How can a small protein grip a surface where hydrophobic side chains and exposed backbone lie among charges of both signs? That is the problem posed by this site on a TNT domain-containing protein from Streptomyces, approached here with a 93-residue minibinder. All structures and binding effects below are computed, not measured.

Target sequence: MGMHLRRRLAVLVAGALFALGGSGTGAVAHAPSAHTAPADGTVASDCPKEDRAAPATMPLDRPPGDRDDFYRGIWQLGPDELPRRGPIGEMLRGYDRTGGMSISAFMRCYWNSDAKNWWYPKAEGFLLDDDDRPIKGKVTLRRGQYVDLFGTGEGRFLAPAGTPYRLRAIPPGNLNTYDKDYPYSYRLYRVGKSFPVDAGPVAAWFGQPGGGLQYVVNAQYFPPTPDRINIPWLLKRGYLERVN

Starting binder, the first lead: MELTESERKEISENGYQVFESLDEDGGKRLRVYLVKGGRVVARVELQFKSPEDYEHAKYMLQFLFELAKSDDEDLEKLFKKLVKKIKKKLKKK

Structure prediction before any mutation:
């Protein structure tokens, strides 16, 4: 029987869950699309093509800038330089944009040239159990809680503020700046009125480990059920408040 | 390892808890007790060779803390599913 240190452990207290932190989603991603998937026979053999969602229904917008502004001249891979300090720099600690893959292998695996957007994982990116069901539950985000994202702010995906970028399993292009008021597309919110979300760990994707917690806004939790729900819808109604 | 008196008190008041200790070799050991209403409903011990794997597992388990604030889900079942995924990842190392 081994001797173990009696240490004070991380207790579930507000301070133990980093009040500040990182983002949930990139581009406005509707629920997985009902589009007929195109042939994907050009994907590299080590890509998880069977775990893809249907192709995105809208192309990803190119950020402003010249070729030299982007990593290796490829705008999908994000800005050429990433911050090393501050909150965004801390969330990027240990981040490898292509997850150890070569650039060509990464783009062949994850970029859908027909849709001009990424291949995203099925089941809204939730980690799956052995029966291919998402590991998730319903959680109430409470007034005063901080959540964030890297992206346009038009989607349904959020994370506990401060979540490391590699644990979000979103593409490096989500770090592009489209609006100079939101460098690296980082958006931080505070919950203004409590509301329920789907919550669960993110699946590994884009060569990243995933496993960070994501919150997915679900219209069915808001009677009467709106036809479409997104971050702007929540902001207009006071469920979220902009911090930056 | 057994829960301390302080830990039992916190658990009875606030639901689920995550416990951590360092082993004698400087590695990381994470004990997770899933307690509801003062009773242990699930327990696992995970051992890590790298700090990255330890921190990764802690982030994955954060999900359970969020669900513990809600009574809507079968948390023991989700705990078992999540632990299985963590163990599978560690086995690849």
């Amino acid at each position: 029987m081994g001797m173990h240190l009696r240490r004070r452990l991380a207790v579930l207290v507000a301070g133990a869950l980093f009040a500040l932190g990182g983002s949930g989603t990139g581009a406005v991603a509707h629920a997985p699309s009902a589009h007929t998937a195109p042939a994907d026979g050009t994907v590299a053999s080590d890509c998880p093509k069977e775990d893809r969602a249907a192709p995105a229904t809208m192309p990803l917008d190119r950020p402003p800038g010249d070729r030299d502004d982007f990593y290796r001249g490829i705008w999908q891979l994000g800005p050429d330089e990433l911050p090393r300090r501050g909150p965004i720099g801390e969330m990027l600690r240990g981040y490898d944009r292509t997850g150890g893959m070569s650039i060509s292998a990464f783009m062949r695996c994850y970029w859908n040239s027909d849709a001009k957007n990424w291949w995203y994982p099925k089941a809204e990116g939730f980690l799956l159990d052995d029966d291919d069901r998402p590991i998730k539950g319903k959680v109430t985000l409470r007034r005063g809680q901080y959540v964030d994202l890297f992206g346009t702010g038009e989607g349904r995906f959020l994370a506990p503020a401060g979540t490391p970028y590699r644990l979000r399993a979103i593409p490096p292009g989500n770090l592009n700046t489209y609006d100079k008021d939101y460098p690296y597309s980082y958006r931080l919110y505070r919950v203004g009125k409590s509301f329920p979300v789907d919550a669960g760990p993110v699946a590994a994707w884009f060569g990243q480990p995933g496993g960070g917690l994501q919150y997915v806004v679900n219209a069915q939790y808001f009677p009467p059920t709106p036809d479409r729900i997104n971050i702007p819808w929540l902001l207009k109604r006071g469920y979220l408040e902009r911090v930056n | 390892m057994e829960l301390t008196e302080s830990e039992r008190k916190e658990i009875s008041e606030n639901g689920y808890q995550v416990f951590e200790s360092l082993d004698e070799d400087g590695g990381k050991r994470l004990r997770v007790y899933l307690v509801k209403g003062g009773r242990v409903v699930a327990r696992v011990e995970l051992q890590f060779k790298s700090p990255e794997d330890y921190e990764h597992a802690k982030y994955m388990l954060q999900f359970l803390f969020e669900l513990a604030k809600s009574d809507d889900e079968d948390l023991e079942k989700l705990f078992k599913k999540l632990v299985k995924k963590i163990k599978k990842k560690l086995k690849k190392k």

Mutated residues always belong to the binder, and the partners they touch to the target.

On the binder's first strand, Val18 grazes target Ala10 and Phe19 rests on Leu9. In its helices, Phe65 has no steady partner and Leu78 brushes Ile135 and Lys136. Does Val18Leu/Phe19Ile/Phe65Glu/Leu78Gln leave predicted binding better or worse? Better, and this mutant becomes the current lead. The strand contacts vanish, but the binder shifts, letting its Ser70 and Asp72 hydrogen-bond to the backbone of target Thr140 and Lys138. The gain may therefore be indirect.

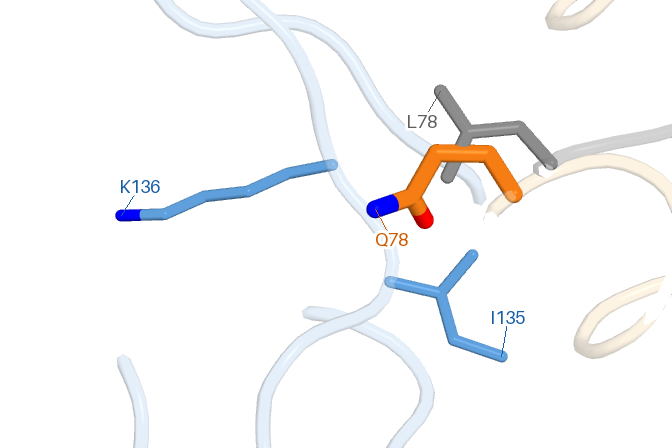
Leu78Gln beside target Ile135 and Lys136, with the old side chain gray, the new one orange and target residues blue. Throughout, dashed lines are the polar contacts of just the one model drawn; the text counts only contacts that most of the models share.

Met60, on helix 2, lies against target Gly211, while Lys89 grazes Pro209. Is Met60Tyr/Lys89Trp predicted to bind less or more avidly than the current lead? Less avidly. Tyr60 also reaches Leu127 and Pro201, but Trp89 has no partner and binder Glu66 leaves target Leu213. Added bulk may displace the helix.

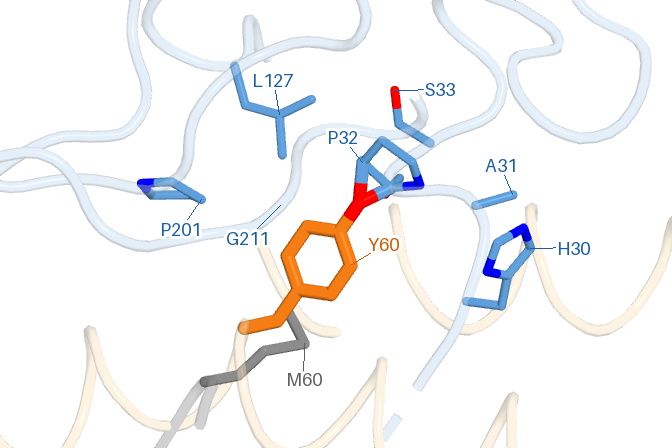
Met60Tyr near target Leu127, Pro201 and Gly211.

On helix 3, Gln78 brushes target Ile135 and Lys136, while Lys85 touches Leu127 and hydrogen-bonds to Leu128's backbone. Does Gln78Glu/Lys85Met strengthen, weaken or preserve binding? It weakens it, by this prediction. Glu78 gains a backbone bond to Lys136, but those from binder positions 70 and 85 disappear, probably a poor trade.

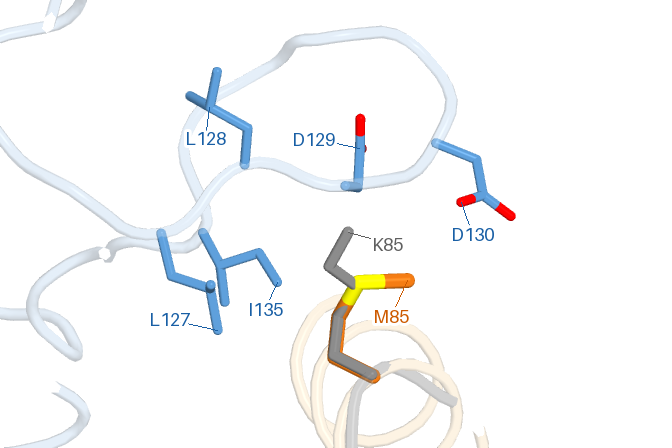
Lys85Met near target Leu127, Leu128 and Asp129.

Phe63 nestles among target Ile135, Lys136, Ala199, Gly200, Pro201 and Leu213. Asp72 bonds to Lys138, while Gln62 and Leu82 touch only lightly. Should we expect Gln62Leu/Phe63Leu/Asp72Asn/Leu82Phe to improve the binder? No, expect a steep decline. No reliable bound arrangement emerges, so blaming the lost Phe63 ring is only an inference.

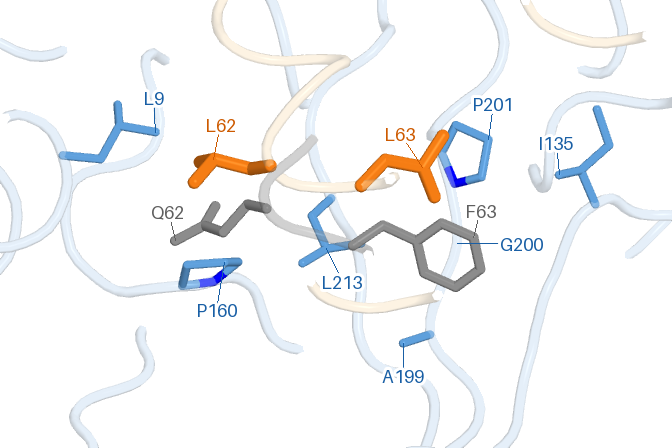
Phe63Leu and Gln62Leu near target Ile135, Pro160, Pro201 and Leu213.

Tyr59 covers target Pro164 and Leu167, Phe63 fills its pocket, Leu67 meets Gly137, and Ser6 is free. Is modelled binding better or worse with Ser6Asp/Tyr59Thr/Phe63Ile/Leu67Thr? Far worse, and the binder cannot be placed with confidence. Smaller, beta-branched residues may both shrink the hydrophobic face and destabilize helix 2.

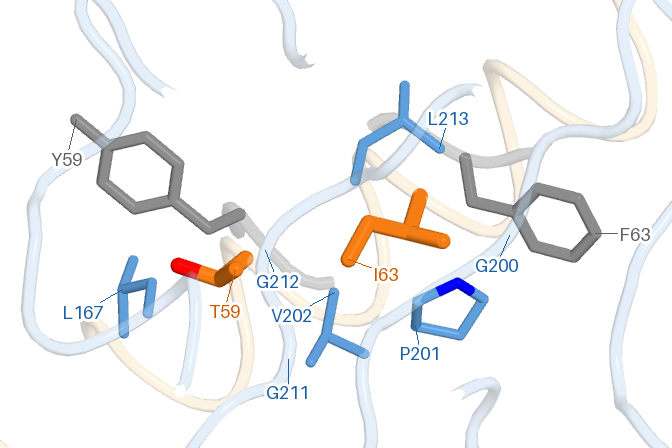
Phe63Ile and Tyr59Thr, laid onto the earlier pose, near target Leu167, Pro201 and Leu213.

Lys81 forms a salt bridge with target Asp129, Lys85 bonds to Leu128, Gln78 skims Lys136, and Glu20 lacks a partner. Should Glu20Gly/Gln78Met/Lys81Asp/Lys85Glu bind less or more avidly? Much less avidly, the prediction says. Asp81 now faces target Asp129 and Glu85 approaches Asp130, making charge repulsion a likely cause.

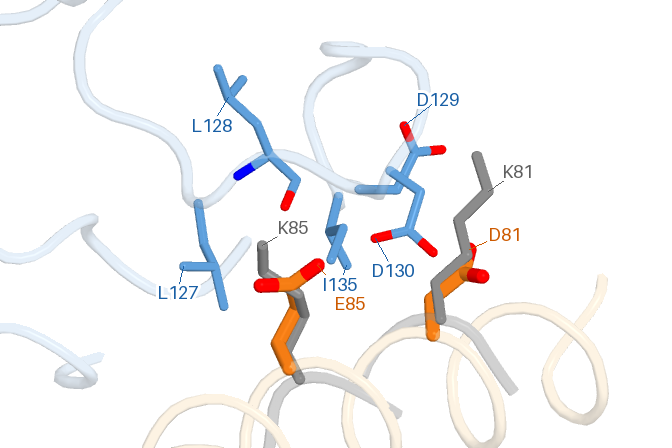
Lys85Glu and Lys81Asp near target Asp129 and Asp130.

Leu18 makes no lasting contact, whereas Lys85 holds target Leu127 and Leu128. Would Leu18Phe/Lys85Leu strengthen, weaken or preserve binding? Predicted binding weakens. Phe18 only grazes Leu5 and Arg6. Leu85 still touches Leu127 but cannot hydrogen-bond through its side chain, suggesting that hydrophobic contact alone is insufficient here.

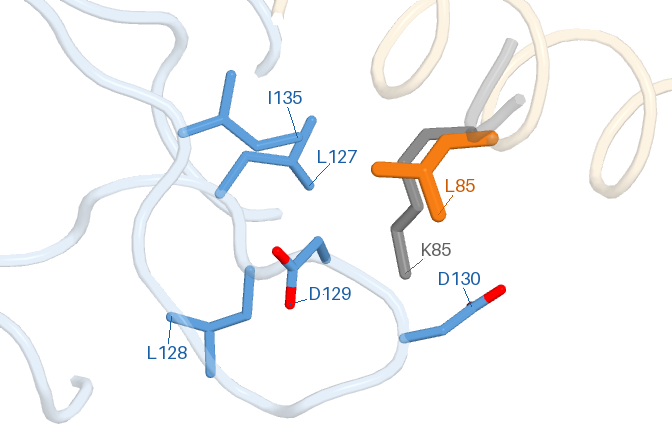
Lys85Leu near target Leu127, Leu128 and Ile135.

His56 touches target Pro209 and bonds to Gly210's backbone, as Asp72 does to Lys138's. If we introduce His56Tyr/Asp72Asn, should the binder improve? Yes, improvement is expected, and this mutant becomes the current lead. Tyr56 lies across Pro209, Gly210 and Gly211, where glycines leave room for a ring, and Asn72 keeps its bond. In the shifted pose, binder Glu55 and Glu66 form salt bridges with target Arg166 and Arg142. These may all contribute, and neither mutation can take sole credit.

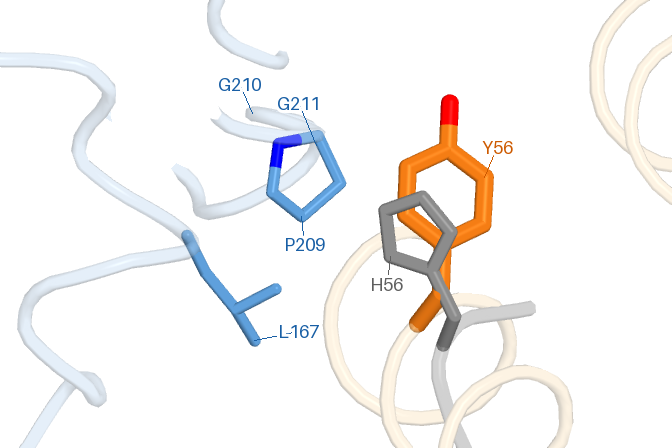
His56Tyr near target Pro209, Gly210 and Gly211.

Arg43 has no steady partner, and Lys81 pairs with target Asp129. Is Arg43Tyr/Lys81Arg predicted to hold the target more or less tightly than the current lead? Neither; the two look about equal, so the current lead stays. Arg81 keeps the salt bridge and adds backbone bonds to Arg133 and Pro134, while binder Lys85 loses some packing. Retaining the positive charge may be what counts.

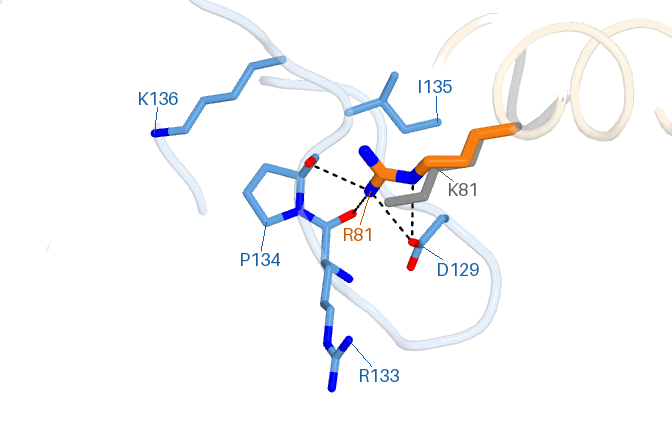
Lys81Arg near target Asp129, Arg133 and Pro134.

Glu55 pairs with target Arg166 and Lys81 with Asp129, while Ser21 and Lys58 are unengaged. Is Ser21Ile/Glu55Trp/Lys58Tyr/Lys81His expected to bind less or more avidly? Less avidly. Both salt bridges go, and a new hold by Tyr58 on target Arg8 apparently fails to compensate.

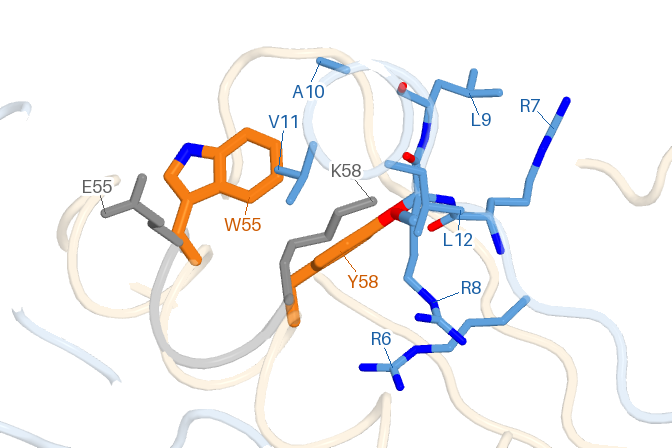
Lys58Tyr and Glu55Trp with target Arg6 through Leu12.

Tyr59 rests on target Pro164 and Leu167, Gln62 on Pro160, and Lys85 on the loop around Leu128; Leu61 has no partner. Does Tyr59Val/Leu61Val/Gln62Met/Lys85Arg strengthen, weaken or preserve binding? It weakens it greatly, as computed. Arg85 keeps the backbone bond, but Val59 loses Pro164, Met62 loses Pro160, and binder Glu66 leaves Arg142 and Leu213. Helix 2 probably seats less well.

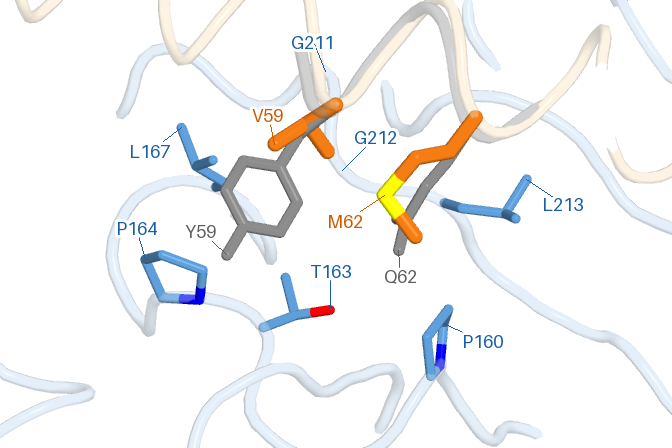
Tyr59Val and Gln62Met near target Pro160, Pro164 and Leu167.

Neither Ile19 nor Arg43, both on binder strands, steadily touches the target. Should Ile19Asp/Arg43Tyr bring improvement? No, expect no meaningful change, and the mutant is not kept. The replacements find no partners either, which plausibly explains the tolerance.

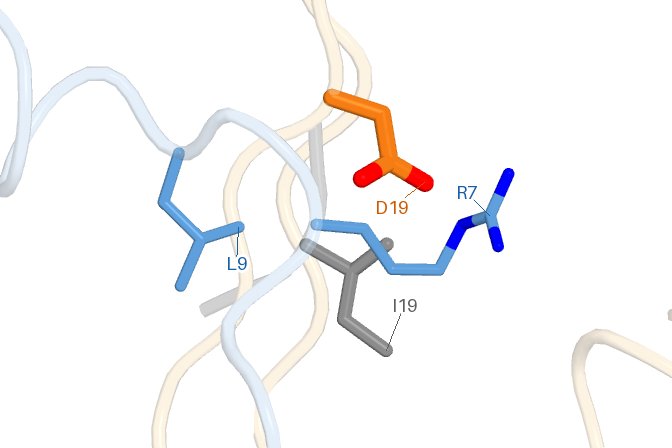
Ile19Asp near target Arg7 and Leu9, with the old binder laid onto the new pose.

Met60 now sits against target Pro201 and Gly211, while Glu20 remains free. Does Glu20Tyr/Met60Tyr leave predicted binding better or worse? Worse. Tyr60 keeps the same partners, but binder Tyr56 slips off Gly210 and Glu66 off Arg142 and Leu213. This second decline with Tyr60 suggests that its ring fits poorly.

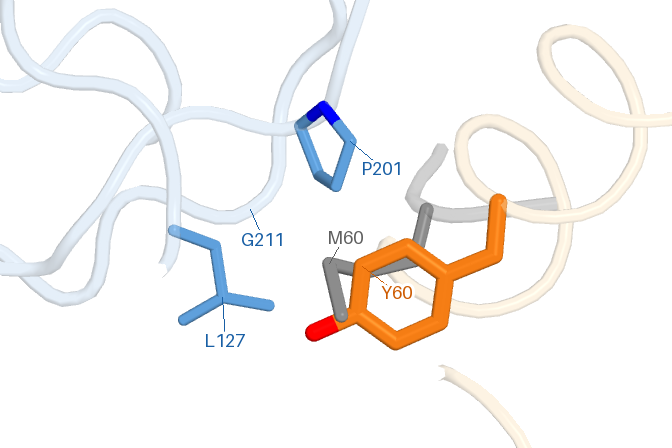
Met60Tyr beside target Leu127, Pro201 and Gly211.

Tyr56 covers target Pro209 through Gly211, Glu65 grazes Leu9, Lys89 grazes Pro209, and Leu22 is unengaged. Will Leu22Val/Tyr56Gln/Glu65Lys/Lys89Arg bind less or more avidly? About equally, by prediction, so the current lead stands. Gln56 bonds to the backbone of Pro209 and Gly210, and Arg89 to that of Pro209. Hydrogen bonds may thus substitute for ring packing.

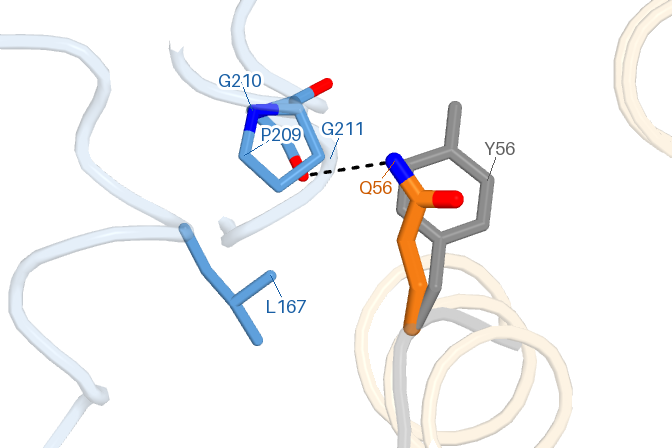
Tyr56Gln near target Leu167, Pro209 and Gly210.

With Glu55 bridging to target Arg166 and Met60 touching Pro201 and Gly211, would Glu55Ile/Met60Pro strengthen, weaken or preserve binding? Modelled binding weakens. Ile55 trades the salt bridge for contact with Leu167, and Pro60 retains only Gly211. Proline may also distort the helix.

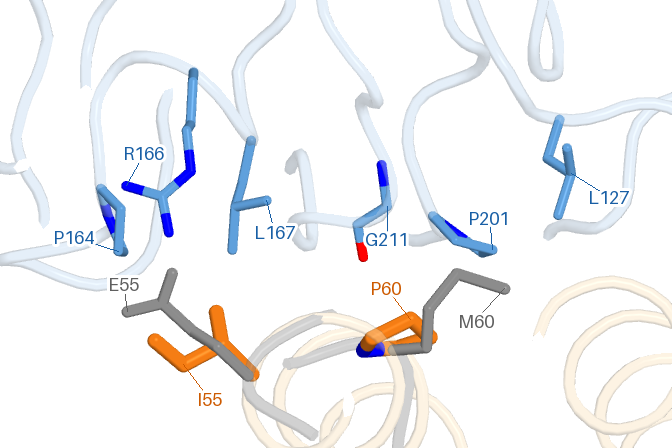
Met60Pro and Glu55Ile near target Arg166, Leu167, Pro201 and Gly211.

Gln62 leans on target Pro160, and Asn72 bonds to Lys138's backbone. Should we expect a gain from Gln62Trp/Asn72Trp? No, expect a decline. Trp62 meets Leu12 instead, and Trp72 makes no steady contact. Losing the loop's polar anchor is one plausible cause.

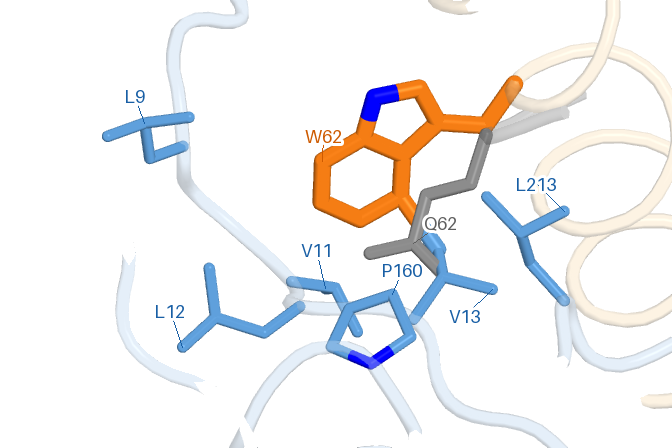
Gln62Trp near target Leu12, Pro160 and Leu213.

Glu2 has no partner, and Leu82 only skims target Ile135 and Pro201. Does the Glu2Lys/Leu82Val mutant bind better or worse than the current lead? Neither; the prediction is about level, and the mutant is set aside. Val82 still brushes Ile135, so little seems to have been at stake.

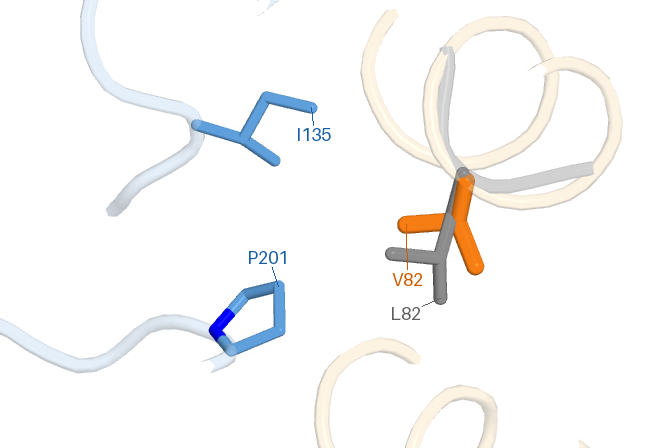
Leu82Val near target Ile135 and Pro201.

Gln62 touches target Pro160, and Phe63 occupies the pocket lined by Ile135, Pro201 and Leu213. Is Gln62Ile/Phe63Asp predicted to bind less or more avidly? Far less avidly, with no dependable pose. Burying a carboxylate in a nonpolar pocket is probably costly. Every mutant lacking Phe63 fares similarly, although none changes it alone.

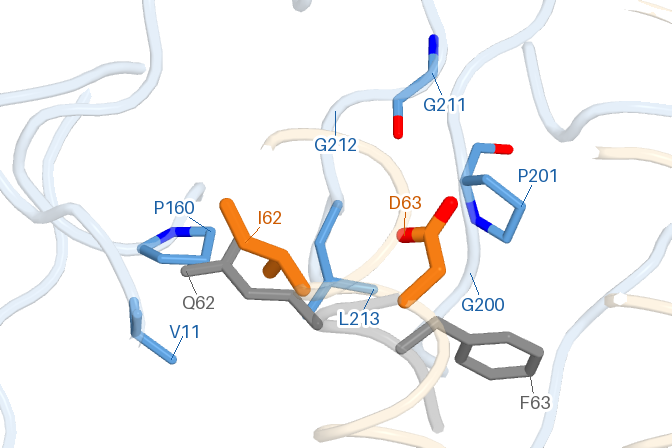
Phe63Asp and Gln62Ile, laid onto the earlier pose, near target Pro160, Pro201 and Leu213.

The best design overall combines Val18Leu/Phe19Ile/Phe65Glu/Leu78Gln with His56Tyr/Asp72Asn. It is predicted to bind better than the start, with a confidently modelled interface.

Its sequence: MELTESERKEISENGYQLIESLDEDGGKRLRVYLVKGGRVVARVELQFKSPEDYEYAKYMLQFLEELAKSDNEDLEKQFKKLVKKIKKKLKKK

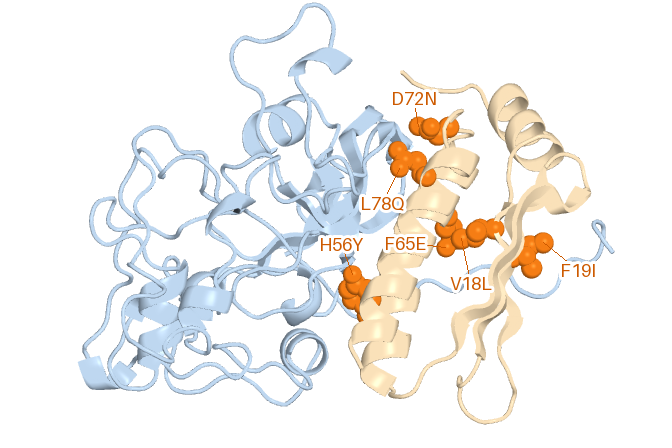
The final complex, with the target pale blue, the binder pale orange and side chains that differ from the start as orange spheres.

The predictions favor an interface carried by binder helix 2: aromatic Phe63 in the pocket around target Pro201, Tyr59 over Pro164 and Leu167, flexible Met60 against Gly211, and Gln62 on Pro160. Position 56 appears to accept either a ring or a hydrogen-bonding amide, while small polar residues at 70 and 72 engage exposed target backbone.

Around this core they favor complementary charges, with acids at binder 55 and 66 facing target Arg166 and Arg142, lysine or arginine at 81 facing Asp129, and lysines at 84 and 88 facing Asp130. Lys85 supplies both packing and a backbone bond. Because the mutations come in groups, single-position lessons remain inferences, but the predictions argue against replacing Phe63, shrinking Tyr59, putting tyrosine or proline at 60, removing the hydrogen-bond donor at 85, or placing acids opposite the target's aspartate loop.